# Fitting a nanobody to the strands of a PLAT domain protein

The surface covered by this nanobody consisted mostly of β-strands, with a few loop residues, and mixed aromatic, aliphatic and charged side chains. It belonged to a PLAT domain-containing protein from Streptomyces. All structures and effects on binding here were computed predictions, plausible perhaps, but never measured.

Target sequence: MRLRSKSMLFVAASVAFLSATTITSASAATGVVLSAETTGAFGDAYVTFASRTYASKIEFRSVDTLADGHHARLRLITKRSNGVQATWPWRINYGGKGAQPEWTTSLTDKEGIAEVRLQVCRGEGDALINCVYSDWRSNGLA

Starting nanobody: QVQLQESGGGLVQAGGSLRLSCAASGSISEDNRVGWYRQAPGKQREFVAISVGNRIAYAGSVKGRFTISRDNAKNTVYLQMNSLEPEDTAVYYCNVKGVWGNYWGQGTQVTVSA

Backbone model:
């Protein structure tokens, strides 16, 4: 089967074009991993895409890495191809030092899901103390 | 179906060191979360170390003493355990997660005598 790998060979010019064929993009076909860490909070998520508009499985994991009474939390952020971003519900880890709760959910955006990233924060009550974002990862079916 | 096999456990005196290995029967890449967990008698399994992408996290009780590493070319995950204490006594489990599955080893016993 030489479908996508071969038929997309554009040679001509140069390495830059070859870079653009980051067709290793086949690697983004069905799922991505997201991770991020700030002081006291670590998080990761596995996102499985089923279509341009549907992430059929999102597996979150939170780790509270400090024993100081604050909590860790995380959420997914999505971006449409036109640049519009959406934030999704927080998952909050109140389990204390070393706790690693997991959540599984799904997500639909009828206008499309082009990219996803994870936001990980340390917090107290409603206050966010430290926050960090993962890199954006692309929906290979977008 | 990935199989995981831990090795390197054993009996060691406090202050000593051990290196655990976890050999995977399938490929490990940067997109896999790898980790070590442990379970002492009568306690729940607890997180020890996690590596995913270029990020690593440790349980506070082992930070500075334990080091997780991986050799993706050999499909192997390691846990270097230094300055061991009796409270580190547990069965240590290897974990590898990816988009397609979540796999656990059978565990290897680590016993630290005073």
């Amino acid at each position: 089967m030489r479908l996508r790998s071969k038929s997309m060979l554009f040679v001509a010019a140069s390495v830059a074009f070859l870079s653009a064929t980051t067709i290793t993009s086949a690697s983004a076909a069905t799922g991505v991993v997201l991770s991020a860490e700030t002081t006291g909070a670590f998080g990761d998520a596995y996102v499985t895409f089923a279509s341009r508009t549907y992430a059929s499985k999102i597996e979150f994991r939170s780790v509270d890495t400090l024993a100081d009474g604050h909590h860790a939390r995380l959420r997914l952020i999505t971006k449409r191809s036109n640049g519009v971003q959406a934030t999704w519900p927080w998952r909050i880890n109140y389990g204390g030092k070393g706790a690693q709760p997991e959540w599984t959910t799904s997500l639909t955006d009828k206008e499309g899901i082009a990219e996803v990233r994870l936001q990980v924060c340390r917090g107290e009550g409603d206050a966010l103390i430290n926050c960090v974002y993962s890199d954006w990862r692309s929906n290979g079916l977008a | 179906q990935v199989q995981l096999q831990e090795s390197g456990g054993g009996l060691v005196q406090a202050g000593g060191s051990l290196r655990l290995s976890c050999a995977a029967s399938g490929s490990i890449s940067e997109d896999n979360r790898v980790g070590w967990y442990r379970q002492a008698p009568g306690k729940q399994r607890e997180f020890v170390a996690i590596s995913v992408g270029n990020r690593i996290a440790y349980a506070g009780s082992v930070k500075g003493r334990f080091t997780i590493s991986r050799d993706n070319a050999k499909n192997t995950v390691y846990l270097q355990m230094n300055s061991l204490e009796p409270e580190d006594t547990a069965v240590y489990y290897c974990n590898v997660k990816g988009v397609w599955g979540n796999y656990w080893g059978q565990g290897t016993q680590v016993t630290v005598s005073a």

Residues were numbered sequentially along each chain, not by an antibody scheme. Every replacement was in the binder, and each mutant was made from and compared with the running best, initially the starting nanobody.

## Mutant 1

Asp31 to Ser in CDR1 was paired with Gly98 to Ala in CDR3. Asp31 lay against target Val33 and shared a backbone hydrogen bond with target Tyr46, which Gly98 grazed. The pair was predicted to be damaging. Ser31 kept the hydrogen bond but left Val33, Ala98 gained nothing, and binder Arg55 lost target Ala36. Reduced packing may have been responsible.

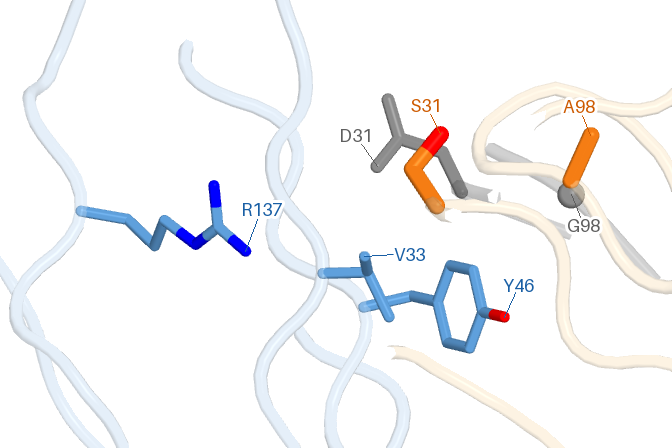
Asp31 to Ser and Gly98 to Ala, with old side chains gray, new ones orange, and target Val33, Tyr46 and Arg137 blue. Dashes in these pictures mark polar contacts in a single prediction; the text counts only contacts that most of the models share.

## Mutant 2

Arg33 to Lys in CDR1 came with Val52 to Ile in CDR2. Arg33 formed a salt bridge with target Asp44 and rested against target Tyr46 and Arg61, while Val52 touched target Phe42. Though conservative, the combination was predicted to be damaging. The binder could not be placed reliably, so contacts offered no explanation.

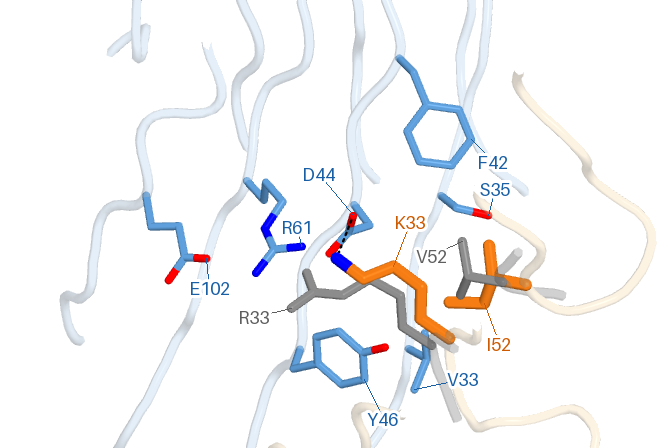
Arg33 to Lys and Val52 to Ile, with target residues including Phe42, Asp44, Tyr46 and Arg61.

## Mutant 3

Ile56 to Leu in CDR2 and Gly98 to Ser altered residues that only brushed target Glu37 and Tyr46, respectively. The predicted effect was damaging. Leu56 held no steady contact, and Ser98 still brushed Tyr46. Such small differences explained little, although losing glycine's backbone freedom might have strained CDR3.

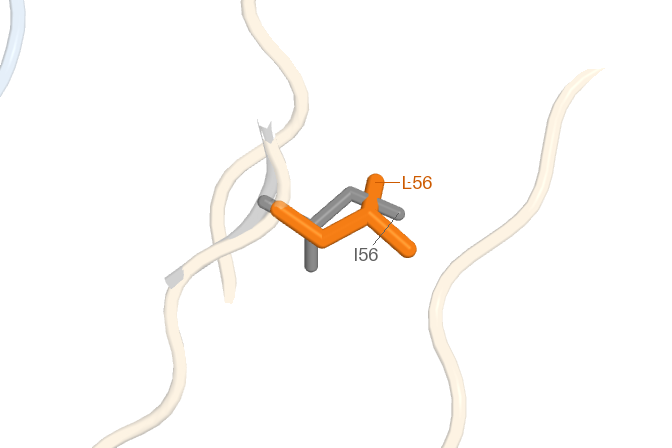
Ile56 to Leu, with the old binder superimposed on the new pose.

## Mutant 4

Val99 to Pro changed a CDR3 residue lying against target Gly31 and Tyr46. Proline was predicted to be damaging, and no dependable binding geometry emerged. Its ring restricts the backbone and removes an amide hydrogen, which may not have suited this loop.

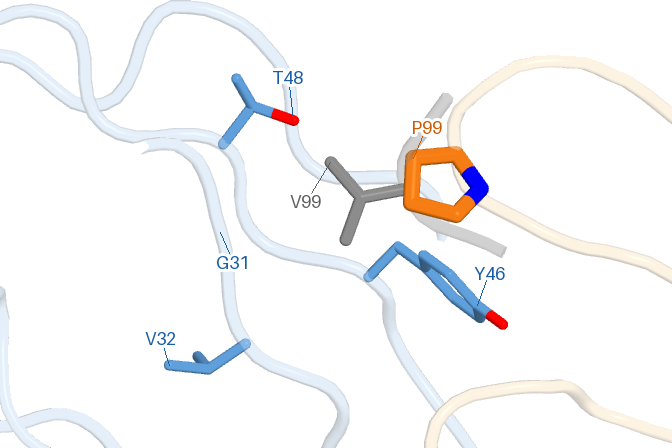
Val99 to Pro beside target Gly31, Val32, Tyr46 and Thr48.

## Mutant 5

Asn32 to Thr in CDR1 accompanied Arg55 to Ile in CDR2. Asn32 skimmed target Tyr46, while Arg55 hydrogen-bonded to the backbone of target Ser35 and touched target Ala36 and Phe42. Together they were predicted to be severely damaging. The complex was uncertain. Isoleucine's side chain cannot donate a hydrogen bond, a possible cause, but neither replacement was tested alone.

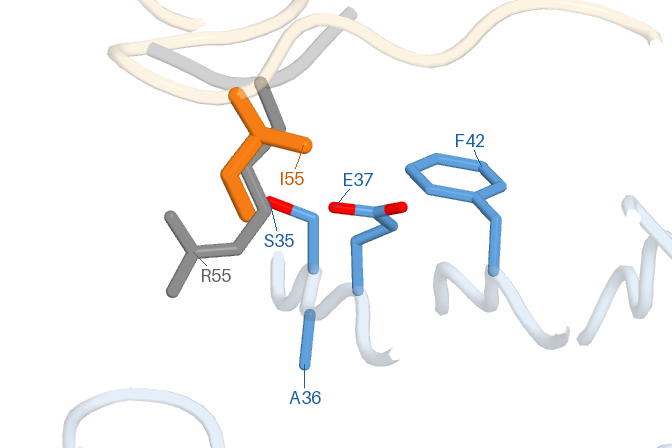
Arg55 to Ile near target Ser35, Ala36, Glu37 and Phe42.

## Mutant 6

Asp31 to Ile and Gly98 to Asn revisited two positions beside target Tyr46, the first also touching target Val33. This mutant came out as strongly damaging in the prediction, with no trustworthy placement. Every mutant lacking Gly98 had fared poorly, casting suspicion on that loss without isolating it.

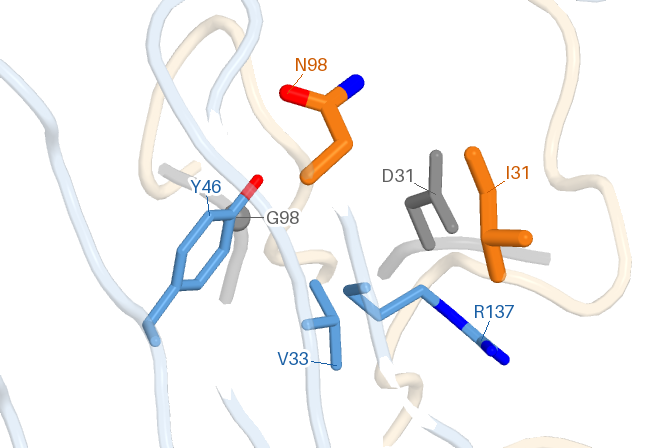
Asp31 to Ile and Gly98 to Asn, with target Val33, Tyr46 and Arg137.

## Mutant 7

Lys97 to Met concerned a CDR3 residue that formed a salt bridge with target Glu59 and met target Tyr46 through packing and a backbone hydrogen bond. This single replacement was predicted to be severely damaging. New contacts could not be read with confidence. Methionine is similarly long but uncharged, so the salt bridge probably mattered.

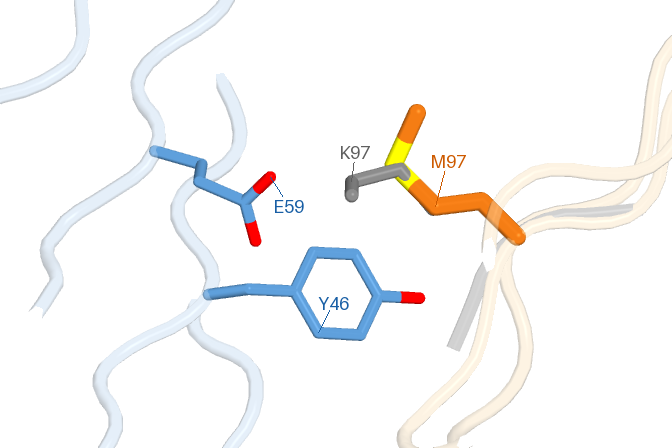
Lys97 to Met, superimposed on the earlier design's pose, with target Tyr46 and Glu59.

## Mutant 8

Asp31 to Gly and Val99 to Ser shrank two residues, the first touching target Val33 and the second target Gly31, both also meeting target Tyr46. A damaging effect was predicted, and the binder's position was unresolved. Smaller side chains may have left too little surface for packing.

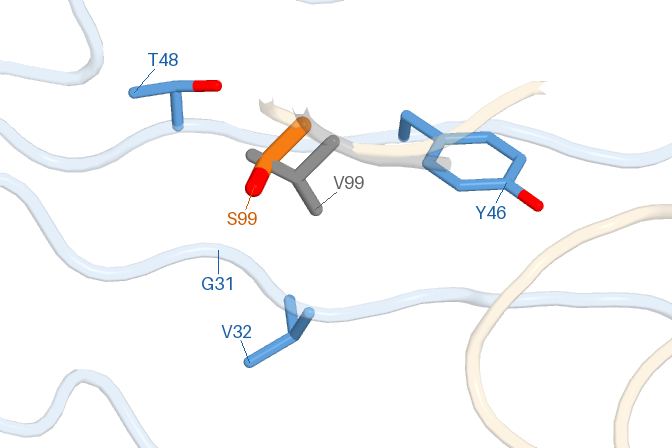
Val99 to Ser beside target Gly31, Val32, Tyr46 and Thr48.

## Mutant 9

Val99 to Asp put a charge where valine had met target Gly31 and Tyr46. It was predicted to be highly damaging. No reliable complex was obtained, but stripping water from a carboxylate against this largely nonpolar patch would probably have been costly.

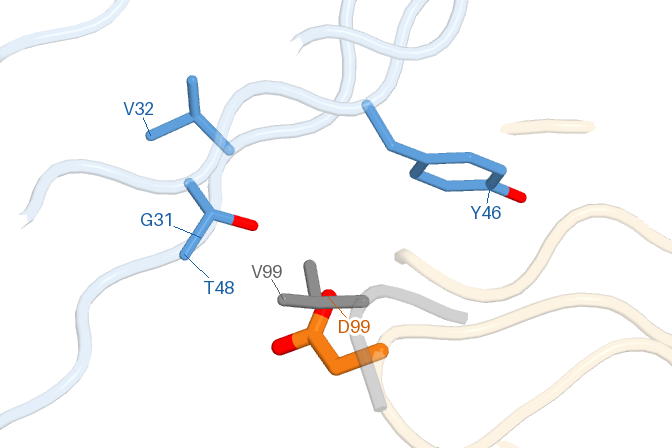
Val99 to Asp beside target Gly31, Val32, Tyr46 and Thr48.

## Mutant 10

Arg33 to Lys returned, now with Ile56 to Val. Arg33 paired with target Asp44, whereas Ile56 hardly reached target Glu37. The replacements were predicted to be damaging and left the docking uncertain. Both Lys33 mutants had now fallen behind, suggesting that charge alone could not substitute for arginine's flat guanidinium group.

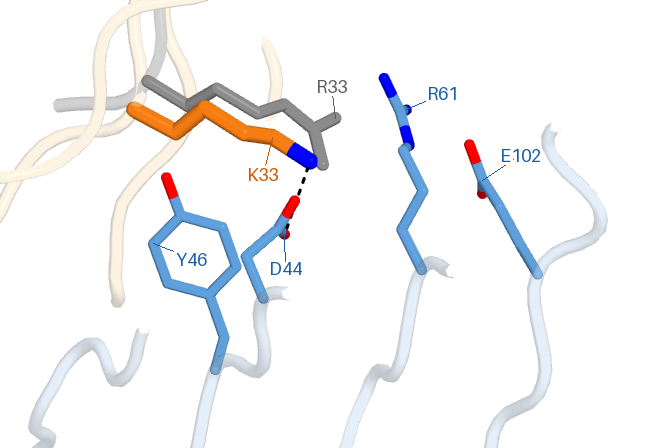
Arg33 to Lys among target Asp44, Tyr46, Arg61 and Glu102.

## Mutant 11

Ile56 to Leu was made alone, at the glancing contact with target Glu37. It was predicted to be tolerated, with essentially no change, and was not kept. Leu56 only grazed target Glu37 and Phe42, as suited a peripheral position. This pointed to Gly98 to Ser as the likely problem in mutant 3.

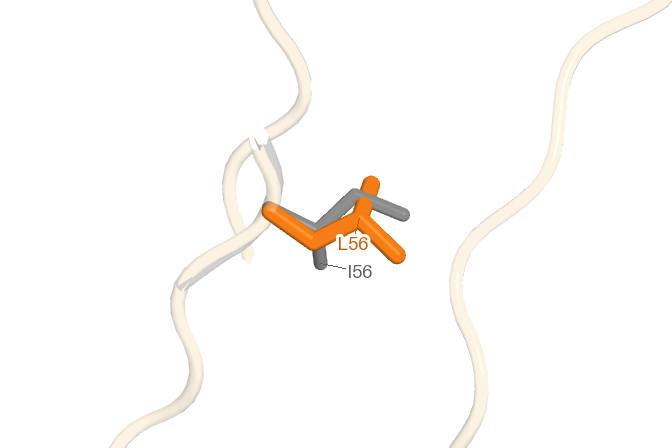
Ile56 to Leu, with the old binder overlaid on the new pose.

## Mutant 12

Arg33 to Tyr was combined with Ala57 to Lys in CDR2. Arg33 bridged to target Asp44, and Ala57 sat against target Phe42. The computed result was severely damaging, without a credible arrangement of the two proteins. Losing the salt bridge, bringing a charge beside Phe42, or both could have been responsible.

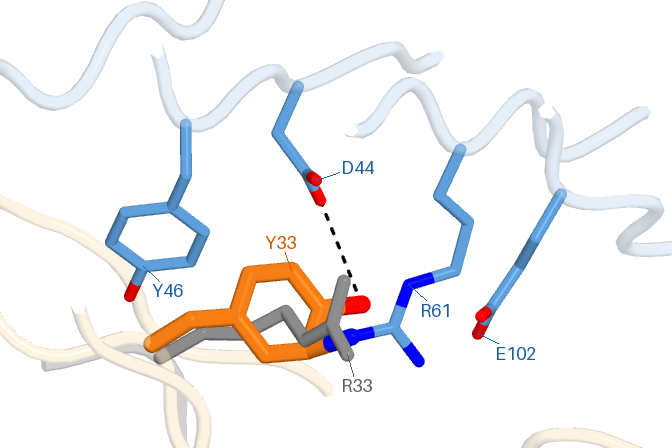
Arg33 to Tyr among target Asp44, Tyr46, Arg61 and Glu102.

## Mutant 13

Asp31 to Thr, beside target Val33 and Tyr46, came with Ala57 to Leu, beside target Phe42. The pair was predicted to be tolerated but neutral, so the running best stood. Thr31 preserved the old contacts, and Leu57 additionally reached target Val63 and Thr65. Binder Arg55 gained a hydrogen bond to target Ser35, while binder Val52 lost Phe42. Gains and losses perhaps cancelled.

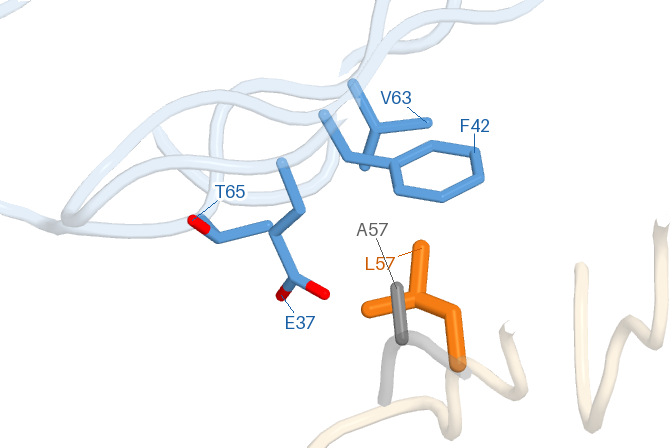
Ala57 to Leu near target Glu37, Phe42, Val63 and Thr65.

## Mutant 14

Gly53 to Leu added a side chain at a CDR2 position with no consistent target contact. It was predicted to be strongly advantageous, and this mutant became the running best. Leu53 lay along target Val33, Leu34 and Ser35. It probably helped by burying an uncovered stretch of strand under a nonpolar group.

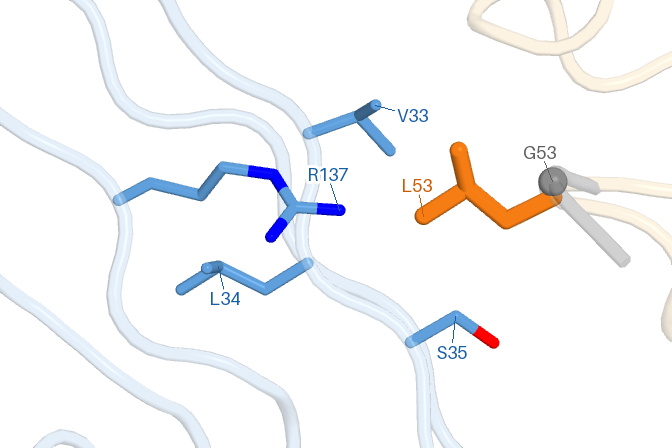
Gly53 to Leu with target Val33, Leu34, Ser35 and Arg137.

## Mutant 15

Asn32 to Asp exchanged an amide for a carboxylate at a faint contact with target Tyr46. The exchange was predicted to be severely damaging. Asp32 still skimmed Tyr46, while binder Lys97 lost its packing against target Glu59. These contacts hardly accounted for so large an effect, though the new charge may have disturbed its surroundings.

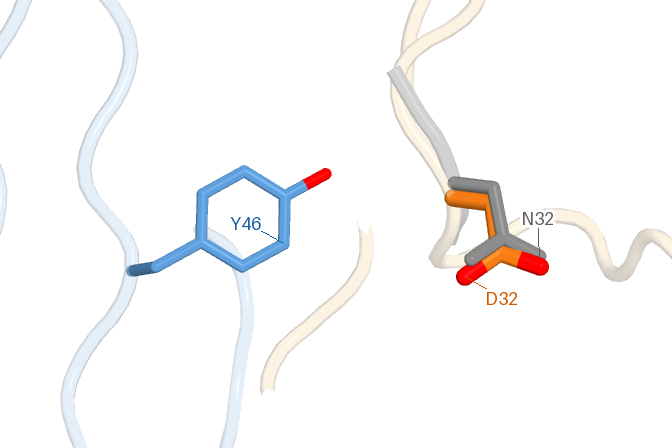
Asn32 to Asp beside target Tyr46.

## Mutant 16

Val52 to Trp enlarged a residue resting on target Phe42. Tryptophan was predicted to be highly damaging, and the binder found no well-defined position. The indole was probably too large for the space valine had occupied.

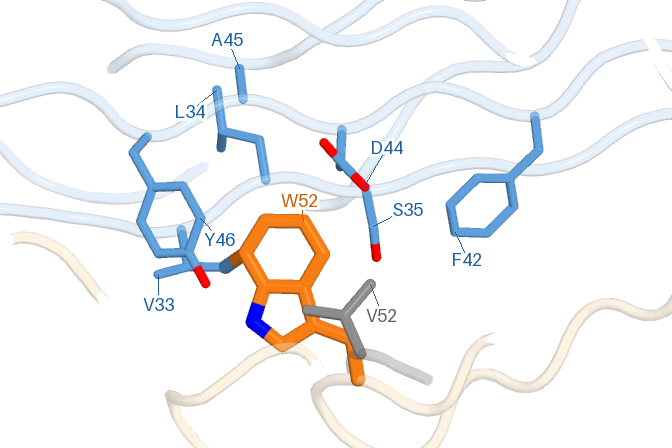
Val52 to Trp, with target residues including Ser35, Phe42, Asp44 and Tyr46.

## Mutant 17

Val99 to Phe and Trp100 to Asp changed neighbours in CDR3. In the running best, Val99 touched target Gly31, Val32 and Tyr46, while Trp100 had no stable target partner. The pair was predicted to be advantageous and was carried forward. Phe99 kept valine's contacts and added target Val33, while Asp100 remained unengaged. Broader nonpolar packing was a plausible reason, though the replacements were not separated.

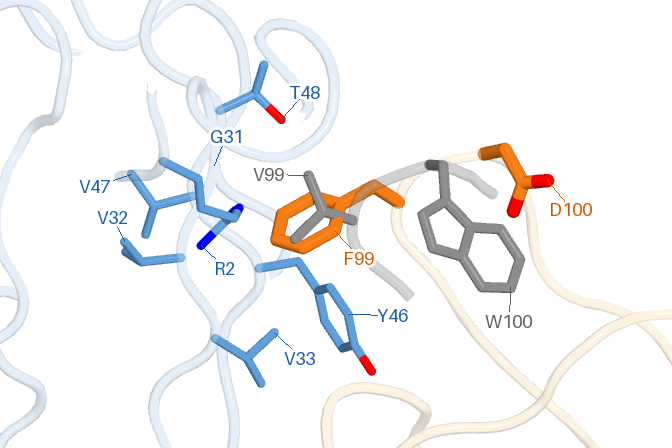
Val99 to Phe and Trp100 to Asp, with target residues including Gly31, Val32, Val33 and Tyr46.

## Mutant 18

Asp31 to Leu was paired with Arg55 to Lys. Asp31 contacted target Val33 and Tyr46, and Arg55 contacted target Ser35, Ala36 and Phe42. Predicted to be advantageous, the two joined the running best. Leu31 made no lasting contact, and Lys55 stayed against Ser35 and Phe42 but gave up Ala36 and the hydrogen bond.

Elsewhere, binder Asn32 reached target Val33, and binder Val52 gained a backbone hydrogen bond to target Ser35. Binder Phe47 moved from target Gln100 to target Gly98, and binder Ile50 lost target Arg61. The benefit may have come from this resettling, with neither replacement individually creditable.

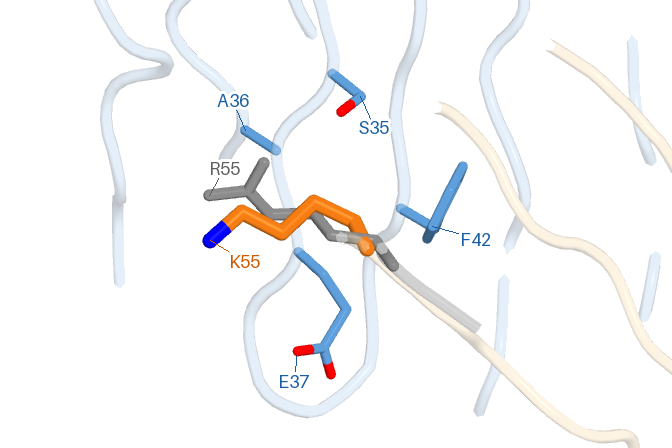
Arg55 to Lys near target Ser35, Ala36, Glu37 and Phe42.

## The resulting design and its lessons

Mutant 18 was the best overall, carrying Asp31 to Leu, Gly53 to Leu, Arg55 to Lys, Val99 to Phe and Trp100 to Asp. It was predicted to be far better than the start, with a confidently modelled interface.

Final nanobody: QVQLQESGGGLVQAGGSLRLSCAASGSISELNRVGWYRQAPGKQREFVAISVLNKIAYAGSVKGRFTISRDNAKNTVYLQMNSLEPEDTAVYYCNVKGFDGNYWGQGTQVTVSA

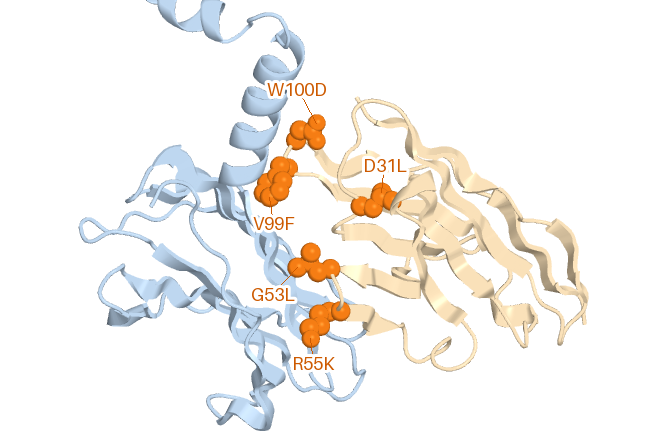
The whole final complex, with the target pale blue, the binder pale orange, and side chains that differ from the start as orange spheres.

The predictions favored a binder built around two target aromatics, Tyr46 and Phe42. Binder Arg33 and Lys97 both lay against Tyr46 and shared backbone hydrogen bonds with it, the arginine pairing with target Asp44 and Glu102 and the lysine with target Glu59. Binder Ile50, Val52, Lys55 and Ala57 surrounded Phe42, with a compact side chain preferred at 52 and a long basic one serving at 55. Framework residues extended the interface: binder Tyr37 hydrogen-bonded to target Arg61 and Gln100, and binder Phe47 covered target Val63.

They also favored nonpolar cover for the target strand from Gly31 to Ser35, most clearly by binder Leu53 and probably by Phe99. Binder positions 31 and 56 allowed some variation. The changes to avoid were loss of the charge at 97, aspartate at 32 or 99, proline at 99 and tryptophan at 52. On the less direct evidence of paired replacements, binder Arg33 and Gly98 were also best left alone.